The target was a cupin domain-containing protein from Actinomycetes, possibly represented here by a single domain. Its site combined strand residues with neighbouring loops and was rich in charge, with glutamates and arginines lying around a leucine and a glycine.

Target sequence: MIGGHERVLRQTVMALTEGSTLGEHGHGGEATLLVWSGRIRLVAGADTWEGRNGDLLAVPATSHTVEALEDSAFLLTVAMA

The binder was an antibody Fv, numbered sequentially along each chain.

Starting design: VH: EVQLVESGGGLVQPGGSLRLSCAASEFTFSKRHMSWVRQAPGKGLEWVSVIYVAGSTDYADSVKGRFTISRDNSKNTLYLQMNSLRAEDTGVYYCARRGKGKLDYWGQGTLVTVSS VL: DIQMTQSPSSLSASVGDRVTITCQASQDIKNYLNWYQQKPGKAPKLLIFDASNLHTGVPSRFSASGSGTDFTFTISSLQPEDIATYYCHQTDNEPWTFGQGTRLEIK

Predicted complex (target, then binder):
Amino acid sequence: MIGGHERVLRQTVMALTEGSTLGEHGHGGEATLLVWSGRIRLVAGADTWEGRNGDLLAVPATSHTVEALEDSAFLLTVAMA
Amino acid sequence: EVQLVESGGGLVQPGGSLRLSCAASEFTFSKRHMSWVRQAPGKGLEWVSVIYVAGSTDYADSVKGRFTISRDNSKNTLYLQMNSLRAEDTGVYYCARRGKGKLDYWGQGTLVTVSS
Amino acid sequence: DIQMTQSPSSLSASVGDRVTITCQASQDIKNYLNWYQQKPGKAPKLLIFDASNLHTGVPSRFSASGSGTDFTFTISSLQPEDIATYYCHQTDNEPWTFGQGTRLEIK
């Protein structure tokens, strides 16, 4: 009998109105954020990243905030451990 | 119509401080990112700082550590605290509203002169 | 920082002339470029956003095009009230940077 871990890929489509934020506690594992439309700013401590339509951002494993600089939609992909 | 009115400019000596204000009206101030842009006499436009709706901020390298942008949503007012002023900070300071990928409304500016 | 270079620095033209101003970015900024007009003694005013879209209330004699690194702003038939300095402004990456400006005069 072989037991093992399967990685579960989870994807969520998110929408934020301009000026809204989404906070996220770290879950461990790898995550990406694909900006479908709009413009977002990803903030983790002192580090920031910006993305617009079609940009793919690596999401830090630590606590982070997504700020919508415009009405935005994005795809969050998480590889669960 | 959107209105932005700057105040607080004046003559100050190098090393001094000033606090600029921008009174906003005719839009929901708390839901808009806001910027300061400056213009030295006879020169072009230079972005200075932004404050986002969520409260995070960013600055041009030339003013980082000396200038602080802030806002008071209850008073519909944007501020720029300017410390350790230098002669090269002389110019007209504009308050601007950030729209989608643009600065869509501007105030008329307030003059800051840094001179001995 | 992304540098924006405008050409020419200044020009004179007659009423009715077609006027063209160019703006070059130091890197690919896609279509994230705006054009502003600043009349003497006044604040800047947005004319064109996202490379080619006219802002509300802007006369149709103003137009613009371009993408990537090279952008063009055109006044199809110059009017006396168009005396101003014109700025391009990139919004692809912060800091959002302006061109040096183009001062337009009427002969």

Every structure and binding effect described here was predicted by computation, and none was measured. At the outset, the heavy chain lay against target G19, R41, E67, L69 and E70, while the light chain met R39, E50 and R52. Each mutant was built on the working design, the best found up to that point, and compared with it.

## Light T91W

Light T91, in CDR-L3, made a backbone hydrogen bond to target R39. Its replacement by tryptophan was predicted to be neutral, and the working design stayed unchanged.

The pose shifted, and W91 packed against target E70 instead. Heavy D58 gained a salt bridge with target R41 but came near the like-charged E50, while heavy Y52 and K100 lost packing contacts. Gains and losses probably cancelled.

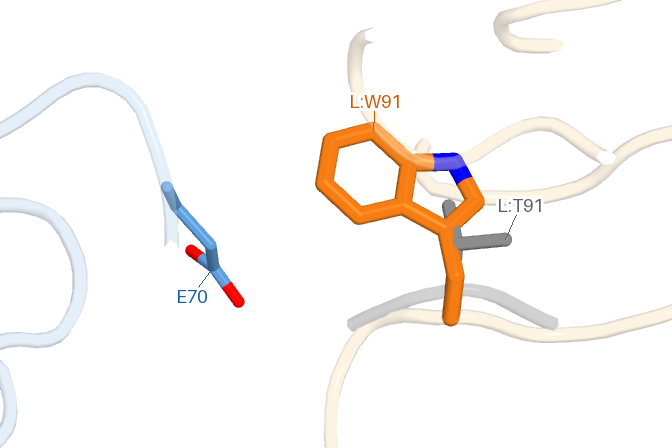
Light T91W near target E70, with the old binder laid onto the new pose, the old side chain gray, the new one orange and the target residue blue. Only one of the repeated predictions is pictured each time, with dashes for its possible hydrogen bonds; the description keeps to bonds found in a majority of the models.

## Heavy S56N

In CDR-H2, heavy S56 hydrogen-bonded to target R41 and E67. Asparagine here was predicted to impair binding and was not kept.

The mutant could not be placed reliably on the target. Asparagine can also form hydrogen bonds, but its amide may have presented them in a less suitable geometry than the serine hydroxyl.

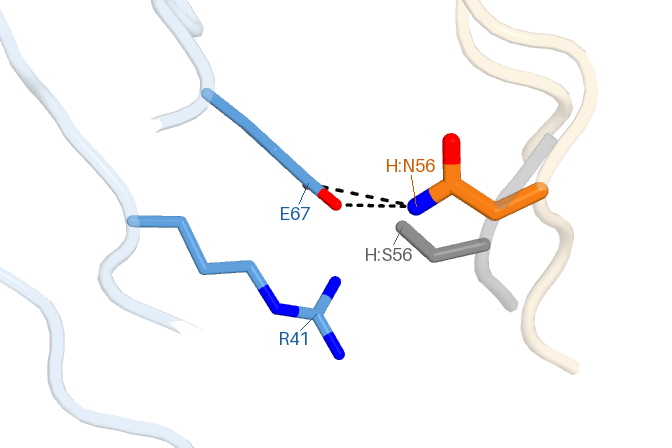
Heavy S56N with target R41 and E67.

## Light Y32V

The ring of light Y32, in CDR-L1, rested against target R52. With valine in its place, the mutant underperformed in silico and was set aside.

Its binding mode was uncertain. A short, branched side chain presumably could not supply the broad face that tyrosine offers an arginine.

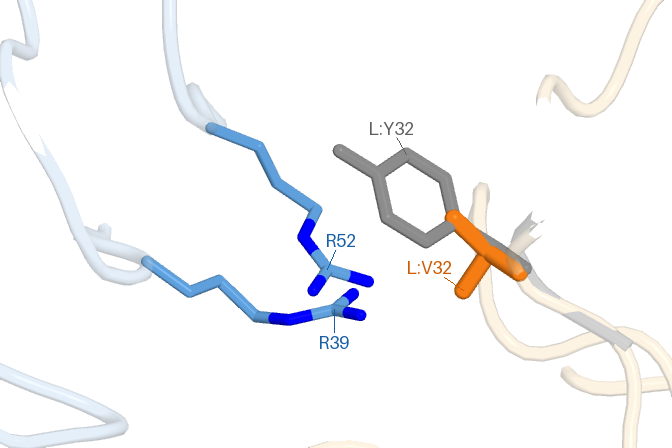
Light Y32V laid onto the earlier pose, with target R39 and R52.

## Light Y32H

Histidine was next substituted for the same tyrosine beside target R52. The predicted effect was negative, so Y32 remained.

Again no dependable arrangement emerged. Aromatic character alone seemed insufficient, perhaps because the smaller, more polar imidazole is a poorer partner for arginine.

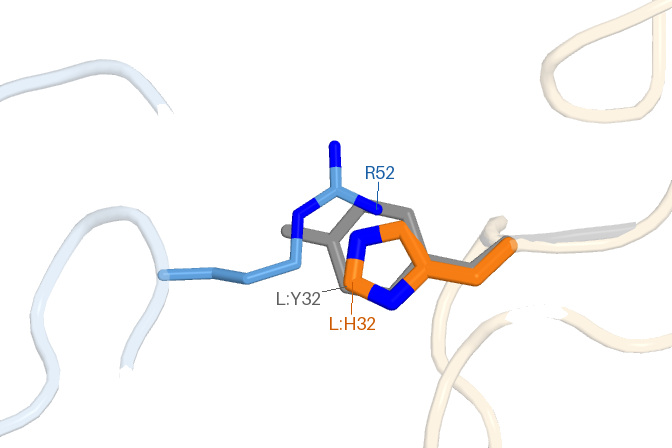
Light Y32H laid onto the earlier pose, with target R52.

## Heavy G101I

Heavy G101, in CDR-H3, hydrogen-bonded through its backbone to target E70. Isoleucine was predicted to be deleterious and was dropped.

The model did not settle on a trustworthy complex. The replacement probably brought hydrophobic bulk next to a carboxylate without offering it a polar partner.

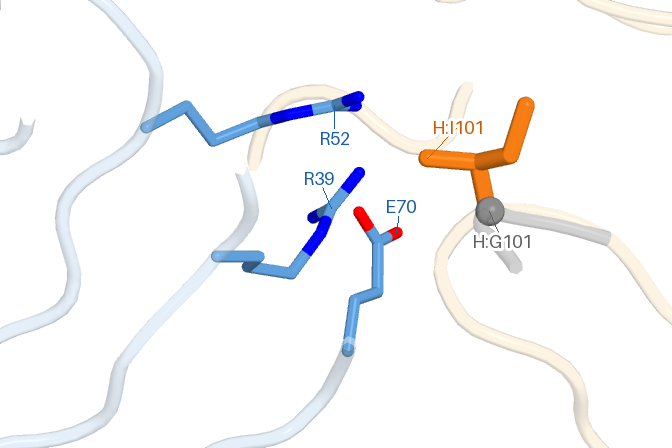
Heavy G101I laid onto the earlier pose, with target R39, R52 and E70.

## Heavy V53S

Heavy V53, in CDR-H2, packed against target G19. A change to serine was predicted to impair binding, and valine was retained.

The mutant's position on the target was poorly defined. Glycine leaves the backbone accessible to close packing, and the small, polar serine may have covered it less well.

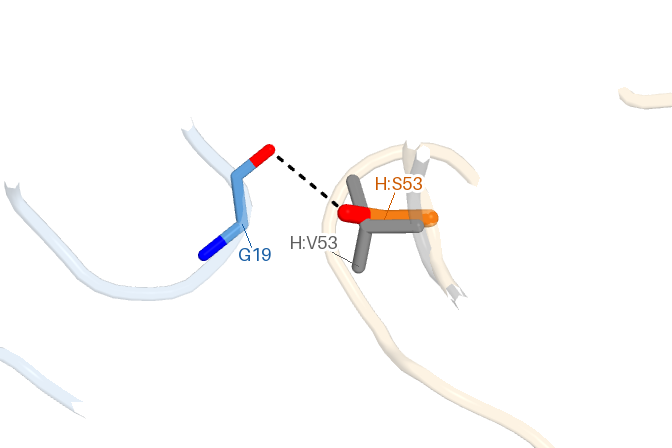
Heavy V53S with target G19.

## Heavy R32L

Heavy R32, in CDR-H1, only grazed target E18. The leucine mutant underperformed the working design in silico and went no further.

It yielded no reliable pose, which so marginal a contact does not readily explain. Loss of a positive charge near an acidic loop was one possible cause.

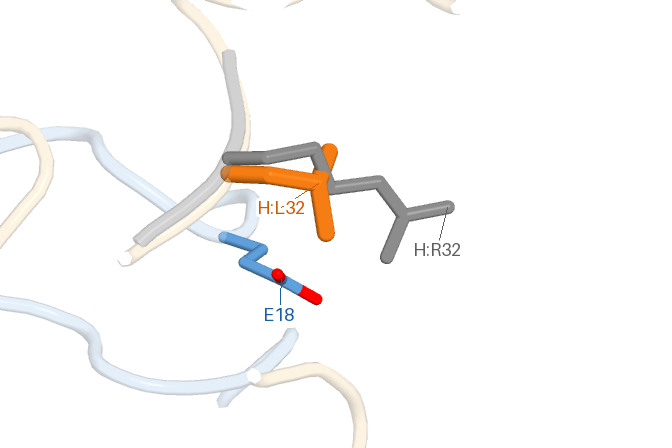
Heavy R32L laid onto the earlier pose, with target E18.

## Heavy G101R

Heavy G101, with its backbone hydrogen bond to target E70, was next replaced by arginine. This was predicted to improve binding greatly, and the mutant became the working design.

R101 formed a salt bridge with E70, and the pose shifted. Target R39 gained a hydrogen bond from heavy Y52 and a salt bridge from heavy D58. Heavy H33 moved its packing from target L69 to E18, while heavy Y52 and K100 lost their packing on R41 and E70, respectively. The contrast with isoleucine suggested that the position had room for a large side chain, provided it was flexible and complemented the glutamate's charge.

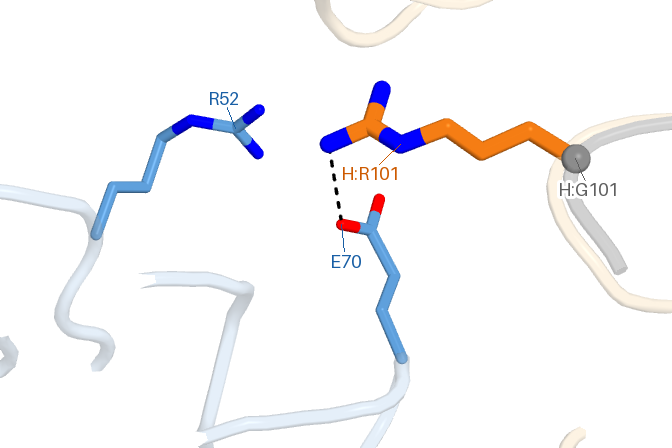
Heavy G101R with target R52 and E70, the old binder laid onto the new pose.

## Heavy R101P

Proline then replaced heavy R101, the salt-bridge partner of target E70. The predicted effect was strongly negative, and arginine stayed.

No convincing complex was obtained. Proline has neither arginine's charge nor the backbone NH available to glycine, so it probably left E70 without a partner, and it may also have distorted the loop.

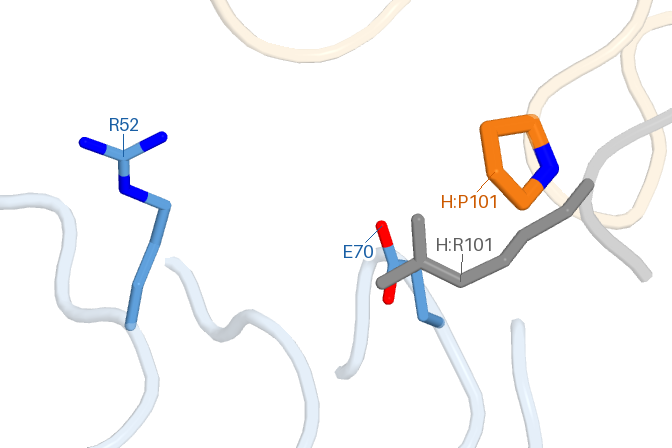
Heavy R101P with target R52 and E70.

## Heavy H33F and light D92Y

Heavy H33, in CDR-H1, packed on target E18 and hydrogen-bonded to it and to the backbone of L69. Light D92, in CDR-L3, made a backbone hydrogen bond to target R52. Replacing them with phenylalanine and tyrosine, respectively, was predicted to be beneficial, and both changes entered the working design.

F33 gave up the hydrogen bonds but packed across target E18, G19, E67 and L69. Y92 kept the backbone bond and added packing against R52. In CDR-H2, heavy V53 and A54 gained backbone hydrogen bonds to target E67, and Y52 returned to R41. The bonds from heavy Y52 and D58 to target R39, and from S56 to E67, were lost. Broader aromatic packing plausibly outweighed these losses, although neither replacement could be credited alone.

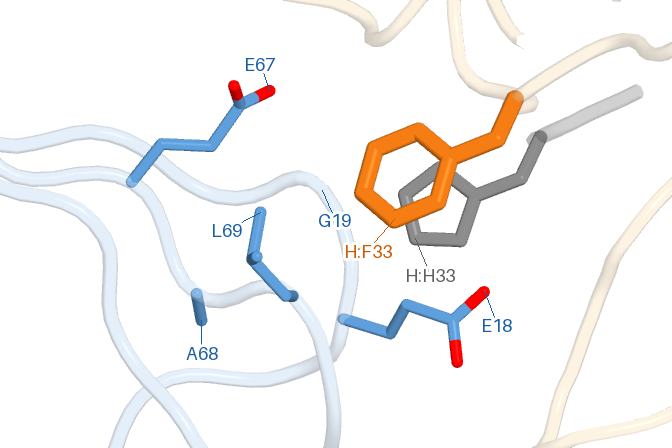
Heavy H33F with target E18, G19, E67, A68 and L69.

## Heavy F33Y and light Y32F

This mutant added a hydroxyl to heavy F33, which lay across target E18, G19, E67 and L69. It also removed one from light Y32, which by then packed on target E70 and hydrogen-bonded to R52 and E70. The pair was predicted to impair binding severely and was discarded.

The binder's placement became uncertain. The added hydroxyl may have crowded a close-fitting patch, or the missing one may have cost hydrogen bonds; the two effects could not be separated.

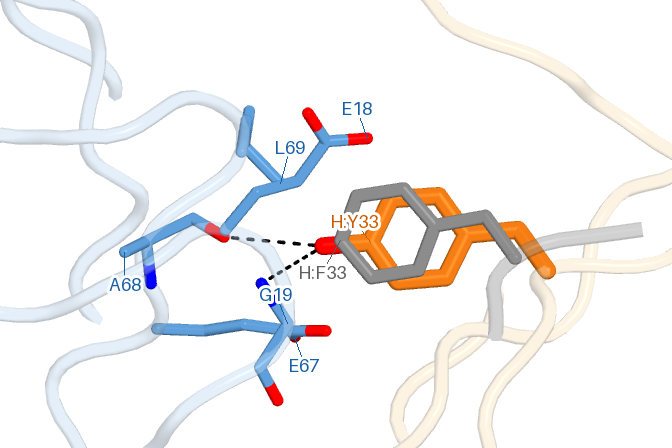
Heavy F33Y with target E18, G19, E67, A68 and L69.

## Heavy G99R

Heavy G99, in CDR-H3, made only glancing contact with target E18. The arginine mutant outperformed the working design in silico and succeeded it.

R99 likewise scarcely reached E18, and light Y32 lost its contacts with target R52 and E70, so the contacts did not explain the gain. Longer-range attraction to the acidic loops or a change in CDR-H3 flexibility may have contributed.

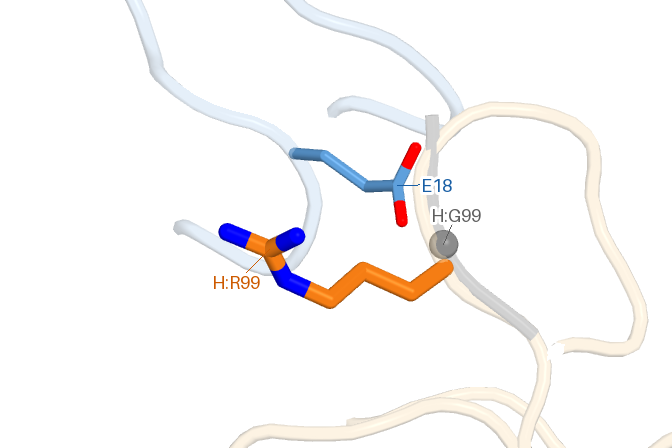
Heavy G99R with target E18.

## Heavy V53H and K100R

Heavy V53 packed on target G19 and made a backbone hydrogen bond to E67. Heavy K100, in CDR-H3, made a backbone hydrogen bond to target E18 and a salt bridge with D71. Their replacement by histidine and arginine, respectively, was predicted to be deleterious, and neither was adopted.

R100 preserved the lysine's contacts. H53 packed on target G19, S20 and E67 and hydrogen-bonded to T21 and the G19 backbone, but the backbone bonds from heavy positions 53 and 54 to E67 disappeared. Those bonds may have been worth more than the new contacts, though a cost from K100R could not be excluded.

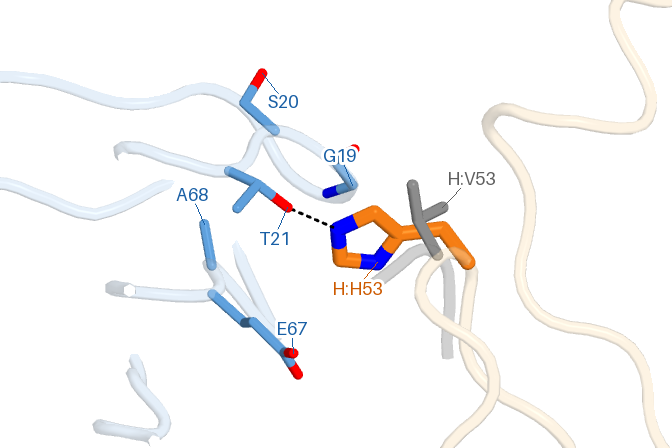
Heavy V53H with target G19, S20, T21, E67 and A68.

## Heavy F33L

Leucine was substituted for heavy F33, whose ring spanned target E18, G19, E67 and L69. The mutant underperformed by a wide margin in silico, so phenylalanine was kept.

L33 reached only E18. Heavy Y52 also lost its packing on target R41, and V53 its backbone bond to E67. Hydrophobicity alone appeared inadequate: the broad, flat ring probably both covered the patch and helped seat CDR-H2.

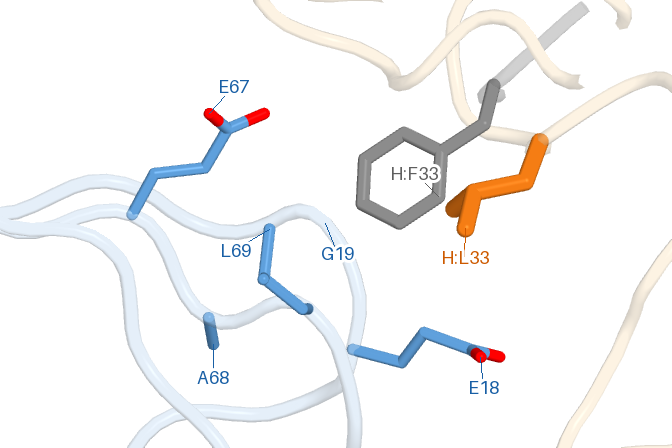
Heavy F33L with target E18, G19, E67, A68 and L69.

## Heavy S56D

Heavy S56, now hydrogen-bonded only to target R41, was replaced by aspartate. The change was predicted to be neutral and was not carried forward.

D56 formed a salt bridge with R41 but also sat close to target E67. Attraction to one neighbour was probably offset by repulsion from the other.

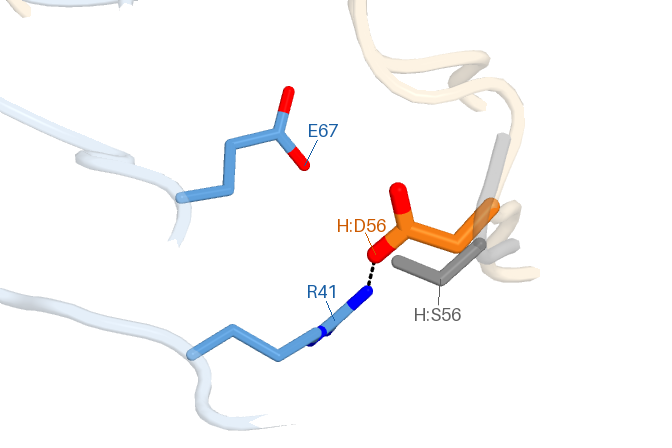
Heavy S56D with target R41 and E67.

## Heavy K102S

Heavy K102, in CDR-H3, had no persistent contact with the target. Serine here had a negative predicted effect, leaving the working design as it was.

S102 made no lasting contact either, and light Y32 regained its hydrogen bond and packing with target E70. These contacts did not account for the decline, which may have reflected reduced positive charge or altered loop shape.

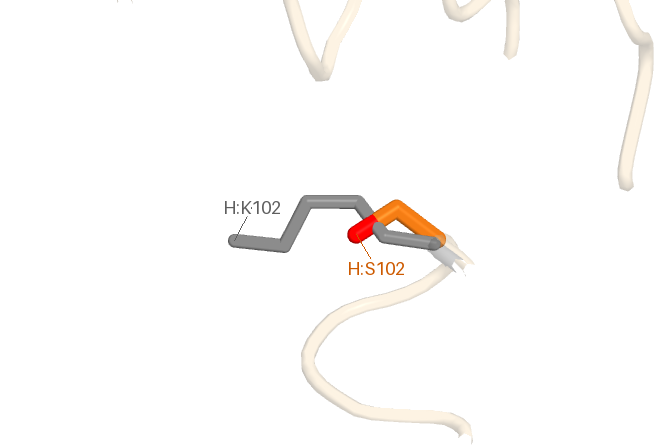
Close-up of heavy K102S, with no target residue near enough to be drawn.

The best design overall carried heavy H33F, G99R and G101R together with light D92Y. It was predicted to bind far better than the starting design, although its modelled interface was only moderately certain.

Final design: VH: EVQLVESGGGLVQPGGSLRLSCAASEFTFSKRFMSWVRQAPGKGLEWVSVIYVAGSTDYADSVKGRFTISRDNSKNTLYLQMNSLRAEDTGVYYCARRRKRKLDYWGQGTLVTVSS VL: DIQMTQSPSSLSASVGDRVTITCQASQDIKNYLNWYQQKPGKAPKLLIFDASNLHTGVPSRFSASGSGTDFTFTISSLQPEDIATYYCHQTYNEPWTFGQGTRLEIK

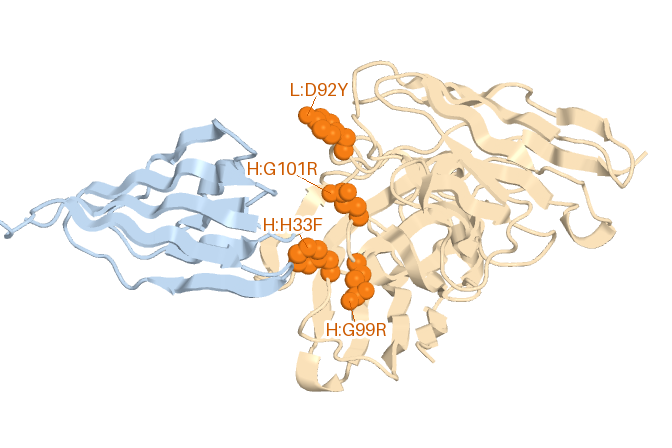
The final complex, with the target pale blue, the binder pale orange and side chains that differ from the start shown as orange spheres.

The predictions favored a binder that met the target's acidic loops with a basic CDR-H3. Heavy R101 paired with target E70 and heavy K100 with D71, while arginine at heavy 99 and lysine at heavy 102 were preferred despite little or no direct contact. The patch formed by target E18, G19, E67 and L69 was best served by a flat, nonpolar ring at heavy 33. Beside it, the favored CDR-H2 packed Y52 against target R41 and L69, placed a compact valine over G19, and offered backbone hydrogen bonds to E67, with serine or aspartate at heavy 56 facing R41. The target's arginines were met by acidic or aromatic partners: heavy D58 for R41, light E94 for R39, and light Y92 for R52, which also hydrogen-bonded to light N93.

The predictions argued against isoleucine or proline at heavy 101, leucine at heavy 33, and removal of the positive charge at heavy 32 or 102. In the starting context, they also disfavored serine at heavy 53, asparagine at heavy 56 and smaller side chains at light 32. A new salt bridge brought no predicted gain where it also placed the binder's charge beside a like charge on the target.